Client: My target is a DUF4348 domain-containing protein from Chitinophaga: MSRKRNRRVLLIFALLFYFFKSVGQQYSCCDREIKPFIEAFREAESGEMDYTDTFKKSIRLIFEKEFDDSIMVMLDDSIIYNSMIITNKPYAPRAKFIDVDYSMKKDTPYLVIKRADGKCIWFYLIPGHRVAYINYFKDPGVWMVELSNIHRQYI

My starting nanobody is: QVQLVQSGGGLVQAGGSLRLSCAASVRLSRIVLMGWYRQAPGKQRELVADISGDGSTNYADSGKGRFTISRDNAKNTVYLQMNRLKPEDTAVYYCHALAFRSRNPEAWGQGTQVTVSS

Computed backbone of the complex, before any changes:
């Protein structure tokens, strides 16, 4: 009895370790990787929207200005968006919003955001942080991601 | 909103040294990446060196082995030490930073002239 339970527990930990290693391998797909910034929970100021809800499994991705790129977004390993994002033109929106519903997920999923040139970033979805501000800077070729509980207003 | 204050440029003889400084208006813990670009007349702007929030450094080939980037968190300042300067290093040097928690995360300094005479 106890030996079978110990083997099953060890197998579960081995599978979890393998899973985390695989996610870490995706993290290395960028030349220069900058960890996402996690903003401390704060109160909304005038003109801002409070997106805090630790039980709601959804996040808004906000691709800020300077995009003219083919972008792929994956939830875990499933493609949920694969198209052009244009935010760097006078006639284009100042930001592109992509709403991701992950209510079907039992554990803590991750997102991968990838450019056509293969440069990517990944991060875990954090309860209560339901807004992600996403930028890419070609000089020097880095992603910048900020997770927040606040939806800021653009001027 | 991040503002960058540059100092330390000027005229120097070939073989000499200069140290450029760039002070940020925010704590360096908010800085994702900070460093220098340069632009010579008639040339495109090019990376010289940068340093990330975790202390990792990156150098362009043109200054590798002669230039050193460093930071002082207490002063919110990043330094570029340039040794064994050559006339080819003559350019306007621009401080550059990417910061979290900013409506405009990218900031550029006003530029400082570095002139290396032969």
């Amino acid at each position: 009895m106890s030996r079978k339970r110990n083997r099953r527990v060890l197998l579960i930990f081995a599978l979890l370790f393998y899973f985390f290693k695989s996610v870490g391998q995706q993290y290395s797909c960028c030349d220069r990787e900058i960890k996402p910034f996690i903003e401390a929970f704060r109160e909304a100021e005038s003109g801002e929207m409070d997106y805090t809800d630790t039980f709601k499994k959804s996040i808004r991705l906000i691709f800020e200005k300077e995009f003219d790129d083919s972008i792929m977004v994956m939830l875990d390993d499933s493609i949920i968006y694969n198209s052009m994002i244009i935010t760097n033109k006078p006639y284009a929106p100042r930001a592109k919003f992509i709403d991701v519903d992950y209510s079907m997920k039992k554990d803590t999923p991750y997102l991968v955001i990838k450019r056509a040139d293969g440069k990517c970033i990944w991060f875990y979805l954090i309860p209560g942080h339901r807004v992600a501000y996403i930028n890419y800077f070609k000089d020097p070729g880095v992603w910048m991601v900020e997770l927040s509980n606040i939806h800021r207003q653009y001027i | 909103q991040v503002q960058l204050v540059q100092s330390g440029g000027g005229l120097v003889q070939a073989g000499g040294s200069l140290r450029l400084s760039c002070a940020a208006s925010v704590r360096l813990s908010r800085i994702v990446l900070m460093g220098w670009y340069r632009q010579a007349p008639g040339k495109q702007r090019e990376l010289v060196a940068d340093i990330s929030g975790d202390g990792s450094t990156n150098y362009a080939d043109s200054g590798k082995g002669r230039f050193t980037i460093s930071r002082d968190n207490a002063k919110n300042t990043v330094y570029l030490q340039m040794n064994r300067l050559k006339p080819e290093d003559t350019a306007v040097y621009y401080c550059h930073a990417l910061a979290f928690r900013s409506r405009n995360p990218e900031a550029w300094g006003q530029g400082t002239q570095v002139t290396v005479s032969s």

Where does it sit?

Consultant: On target strand residues including F137, M144 and E146, and loop residues including R32, I34, F37, E39, D139 and P140. Numbering runs sequentially along each chain, and mutations are always in the nanobody. The structures are predicted, and every effect on binding is a computed judgement of the modelled interface, not a measurement. Each mutant is compared with the reference, the best design so far.

Client: What happens with L33K in CDR1 and N58E in CDR2?

Consultant: Predicted affinity decreases sharply. Originally both residues lie against target R32, with L33 also on target P140. The mutant has no reliable pose. Lysine may be unwelcome beside arginine, but either mutation could be responsible.

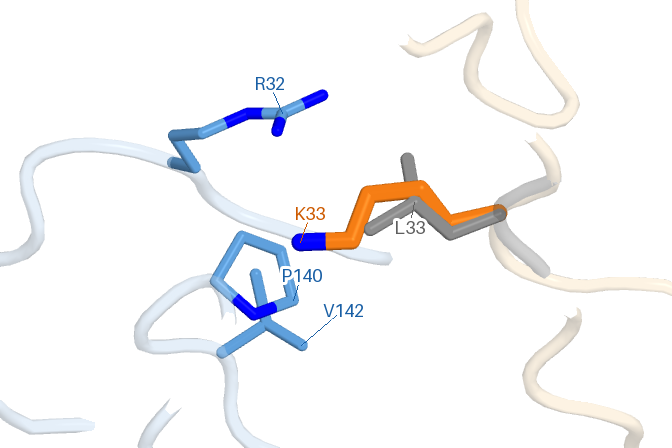
L33K overlaid on the earlier pose near target R32, P140 and V142, with the old side chain gray, the new orange and target residues blue. Each close-up shows one of several predicted models, with close polar atoms joined by dashes; some don't hold up in repeat predictions, and the text doesn't count them.

Client: And V32F in CDR1 with A99V in CDR3?

Consultant: This mutant outperforms in silico and becomes the reference. F32 keeps valine's contacts with target I34 and M144 and adds W143, plausibly filling a hydrophobic patch better. Position 99 only grazes target M144 either way, and the nanobody's L33 shifts from target R32 to I34. The credit cannot be divided.

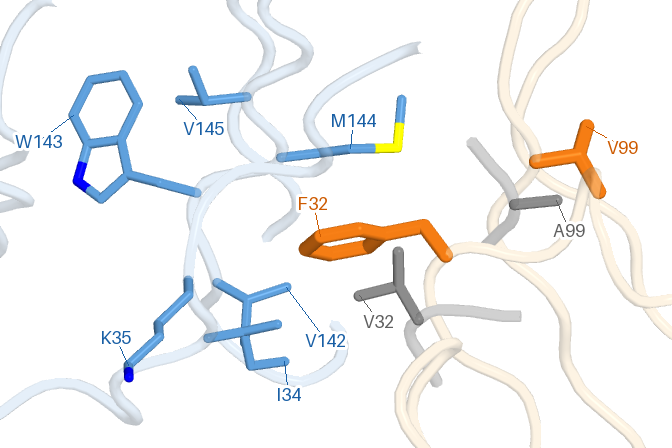
V32F and A99V with target I34, W143 and M144.

Client: What about F100S in CDR3?

Consultant: It is predicted to bind better, so it carries forward. Phenylalanine covers target F37, M144 and E146, while serine keeps only F37, and the nanobody's R103 gains contact with target R152. Perhaps the ring fits awkwardly here, and removing it lets the loop settle.

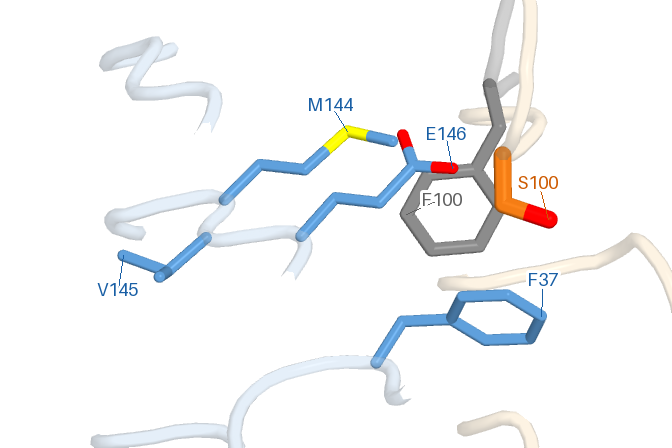
F100S with target F37, M144 and E146.

Client: How does E106M, also in CDR3, fare?

Consultant: Predicted affinity is essentially unchanged, and the reference stays. Both side chains rest on target F137, suggesting that this contact needs no charge. Elsewhere, gains for the nanobody's F32 and D54 may offset losses for its L33 and Y37.

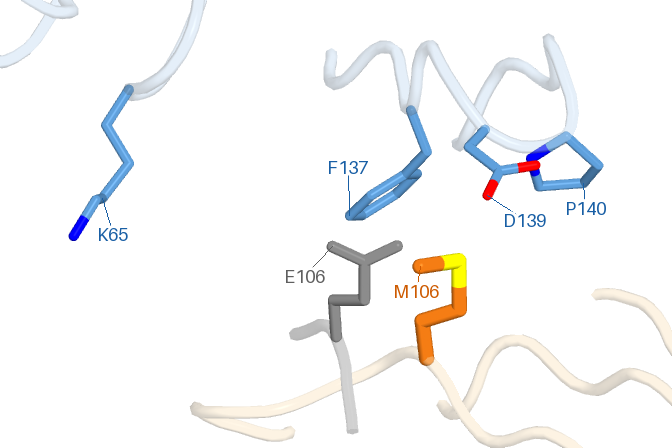
E106M with target K65, F137 and D139.

Client: Suppose we combine L33Y with S56A in CDR2?

Consultant: The pair underperforms badly in silico. Leucine touches target I34 and P140, but tyrosine keeps only I34. Alanine loses serine's faint contact with target R32. Position 33 may suit a compact hydrophobic residue, though its effect is not isolated.

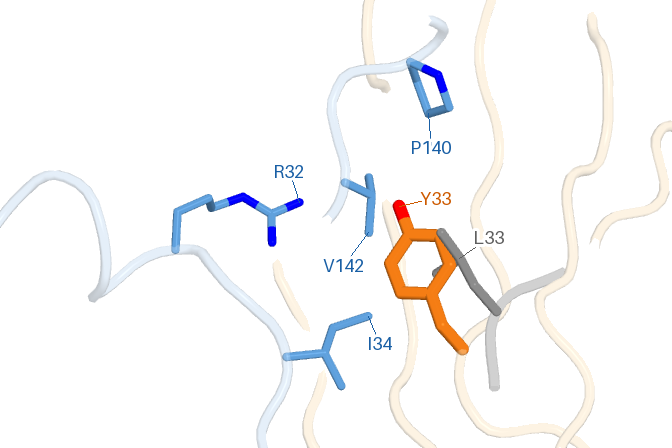
L33Y with target R32, I34 and P140.

Client: What of S29W in CDR1 with L98Q in CDR3?

Consultant: It is predicted to bind much worse. In the reference, S29 brushes target F37 and L98 leans on target F137; the mutant finds no dependable placement. A polar amide may serve that aromatic contact poorly, or tryptophan's bulk may disturb CDR1.

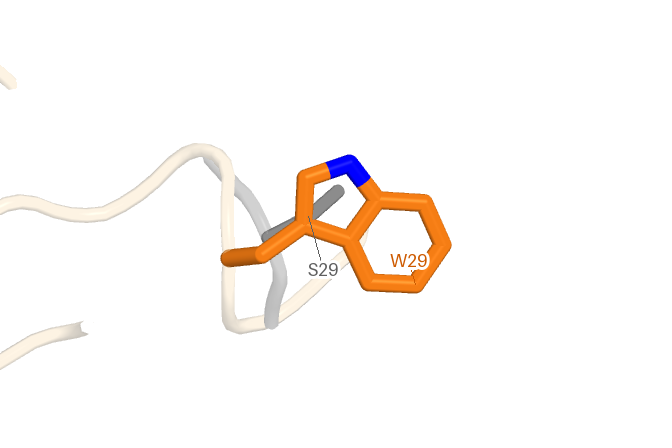
S29W overlaid on the earlier pose, with no target residue close enough to draw.

Client: And D54T in CDR2 with S100D?

Consultant: Predicted affinity decreases steeply. Threonine loses aspartate's marginal contact with target K35. D100 keeps target F37 and adds M144, but placing a charge against these nonpolar side chains could be costly. Neither mutation is tested separately.

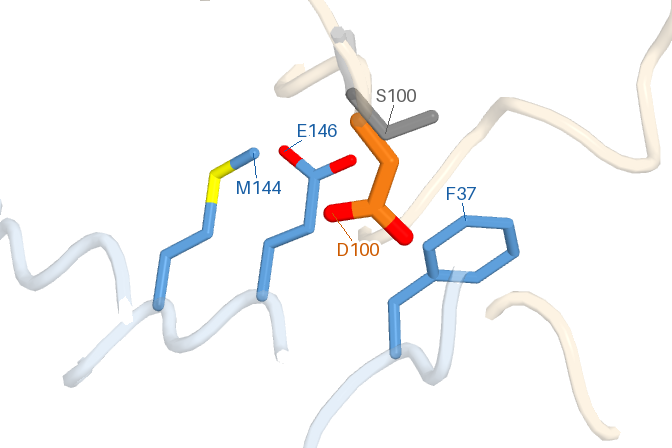
S100D with target F37, M144 and E146.

Client: What does F32L do alone?

Consultant: It underperforms by a wide margin in silico. In the reference, F32 spans target I34, F37, W143 and M144, whereas leucine reaches only F37 and M144. Hydrophobicity alone seems insufficient; the broad ring probably bridges the patch.

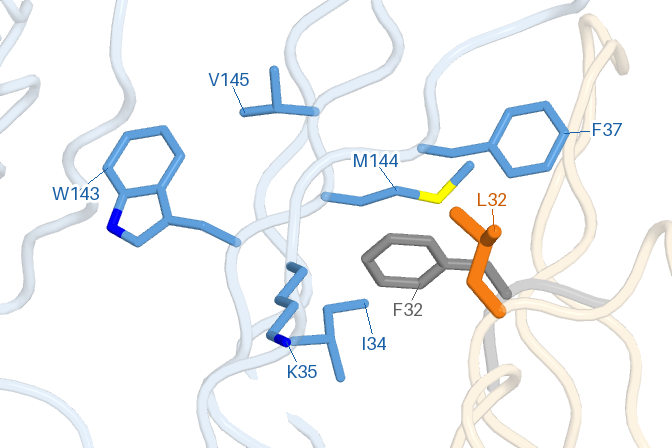
F32L with target I34, F37, W143 and M144.

Client: How about N58D with L98M?

Consultant: This mutant is predicted to bind far worse. The reference has N58 on target R32 and L98 on target F137, but the mutant's pose is too uncertain to assign contacts. Aspartate near arginine and methionine beside phenylalanine both sound reasonable, so the cause is unclear.

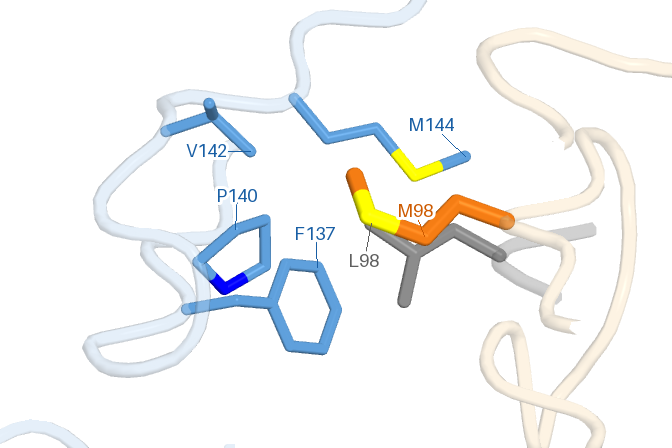
L98M with target F137, P140, V142 and M144.

Client: And S56I with E106D?

Consultant: Predicted affinity decreases. Isoleucine gives up serine's light touch on target R32, while D106 still meets target F137. The nanobody's R103 also loses target R152. Since methionine is tolerated at 106, length might matter more than charge there, though S56I could equally be the cause.

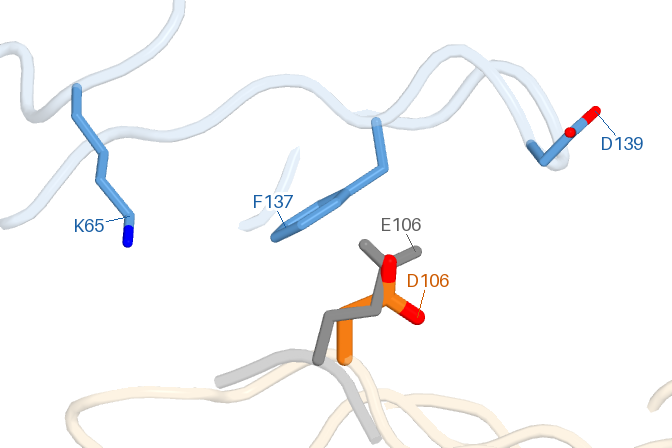
E106D with target K65, F137 and D139.

Client: What if S56D accompanies R101D in CDR3?

Consultant: They underperform in silico. D56 turns a faint contact with target R32 into a salt bridge and a backbone hydrogen bond. Position 101 keeps its backbone hydrogen bond to target E146, but where arginine lies against target E39, aspartate brings a like charge. That repulsion may outweigh the new bridge.

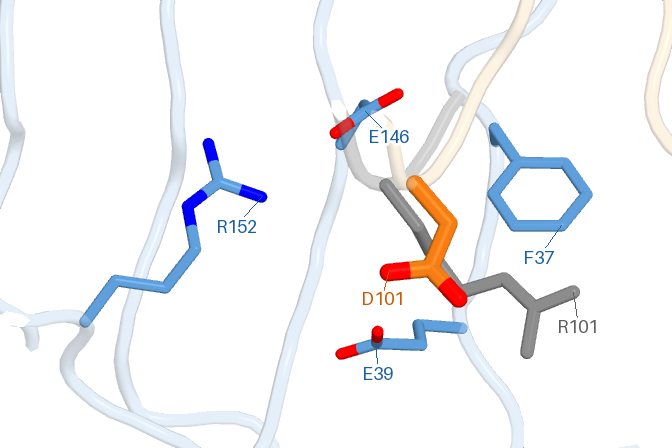
R101D with target F37, E39 and E146.

Client: What about V99A with R103D in CDR3?

Consultant: Predicted affinity decreases greatly. Position 99 still only skims target M144. Despite nearby positive charges on target R94 and R152, R103 rests against R152 and hydrogen-bonds to the target's Q153 backbone. Aspartate trades these for a backbone hydrogen bond with target K65. Arginine's reach may count more than charge matching, although V99A could contribute.

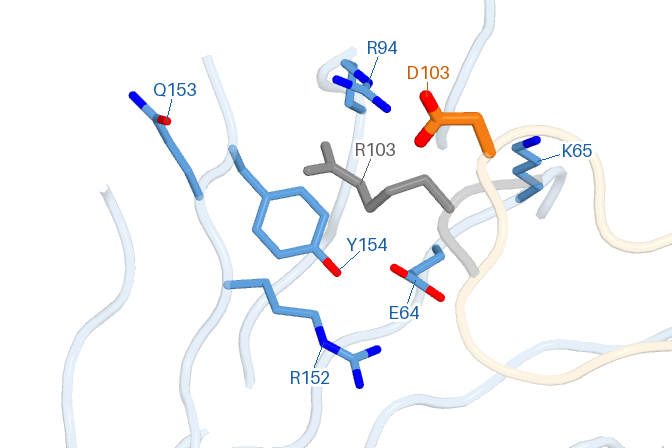
R103D with target K65, R94, R152 and Q153.

Client: And F32V with R103S?

Consultant: The mutant is predicted to bind much worse. Valine keeps target F37 and M144 but loses I34 and W143. Serine gives up target R152 and Q153 and scarcely reaches K65. Both shorter side chains shed contacts, so both may share the blame.

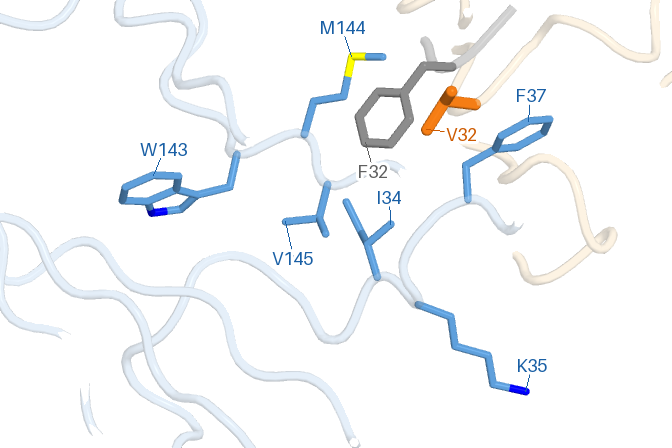
F32V with target I34, F37, W143 and M144.

Client: How does V99N do by itself?

Consultant: It underperforms heavily in silico. Valine and asparagine both barely reach target M144, so the contacts do not explain the drop. Valine may instead support the shape of CDR3.

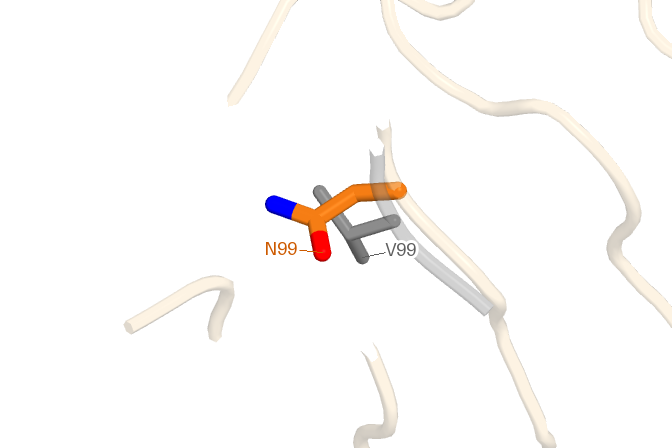
V99N, with no target residue near enough to show.

Client: What happens with F32V and S100F?

Consultant: Predicted affinity decreases substantially. V32 holds target I34 and M144 but loses F37 and W143. F100 adds target M144 and E146 to serine's F37 contact, evidently without compensating. This fits the ring being more useful at 32 than at 100.

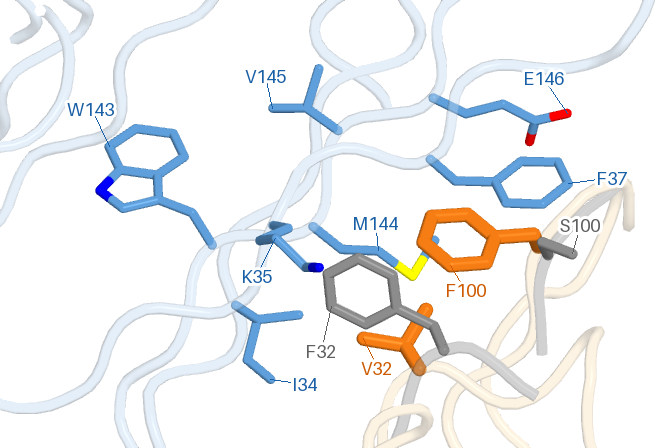
F32V and S100F with target I34, F37, W143, M144 and E146.

Client: And L98I with S100L?

Consultant: This pair is predicted to bind better and becomes the reference. I98 keeps target F137 and adds M144, while L100 keeps target F37 and adds E146. The nanobody's framework W108 also gains target D139. Branched aliphatic side chains may fill this surface without a ring's bulk, though neither mutation earns the credit alone.

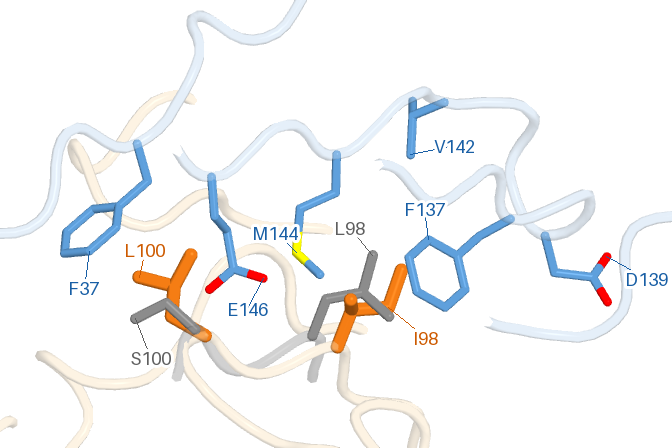
L98I and S100L with target F37, F137, M144 and E146.

Client: Which design is best overall?

Consultant: That one, carrying V32F, L98I, A99V and F100L relative to the start. It far outperforms the starting nanobody in silico, with a confidently modelled interface: QVQLVQSGGGLVQAGGSLRLSCAASVRLSRIFLMGWYRQAPGKQRELVADISGDGSTNYADSGKGRFTISRDNAKNTVYLQMNRLKPEDTAVYYCHAIVLRSRNPEAWGQGTQVTVSS

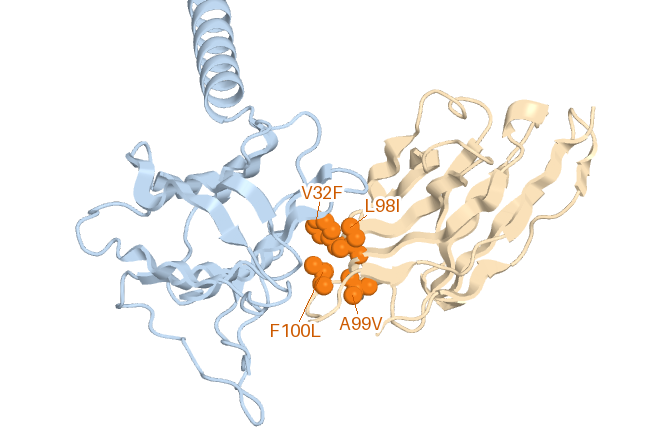
The whole final complex, with the target pale blue, the nanobody pale orange and side chains that differ from the start as orange spheres.

Client: So what does this target want from a binder?

Consultant: The predictions favor hydrophobic cover for target I34, F37, F137 and M144. On the nanobody, that means phenylalanine at 32, leucine at 33, and isoleucine at 98 paired with leucine at 100. Valine is favored at 99, perhaps for loop shape, and 106 accepts glutamate or methionine.

Around that core, the best model has the nanobody's D50 and R45 forming salt bridges with target R32 and D139 respectively, though neither position is varied. The predictions also favor keeping the nanobody's N58 against target R32, its R101 by target E39, and its R103 reaching the target's Q153 backbone.

They disfavor shrinking 32, asparagine at 99 and phenylalanine at 100. With less certainty, because the mutations come in pairs, they argue against lysine or tyrosine at 33, glutamine or methionine at 98, serine at 103, and acids at 58, 100, 101 or 103.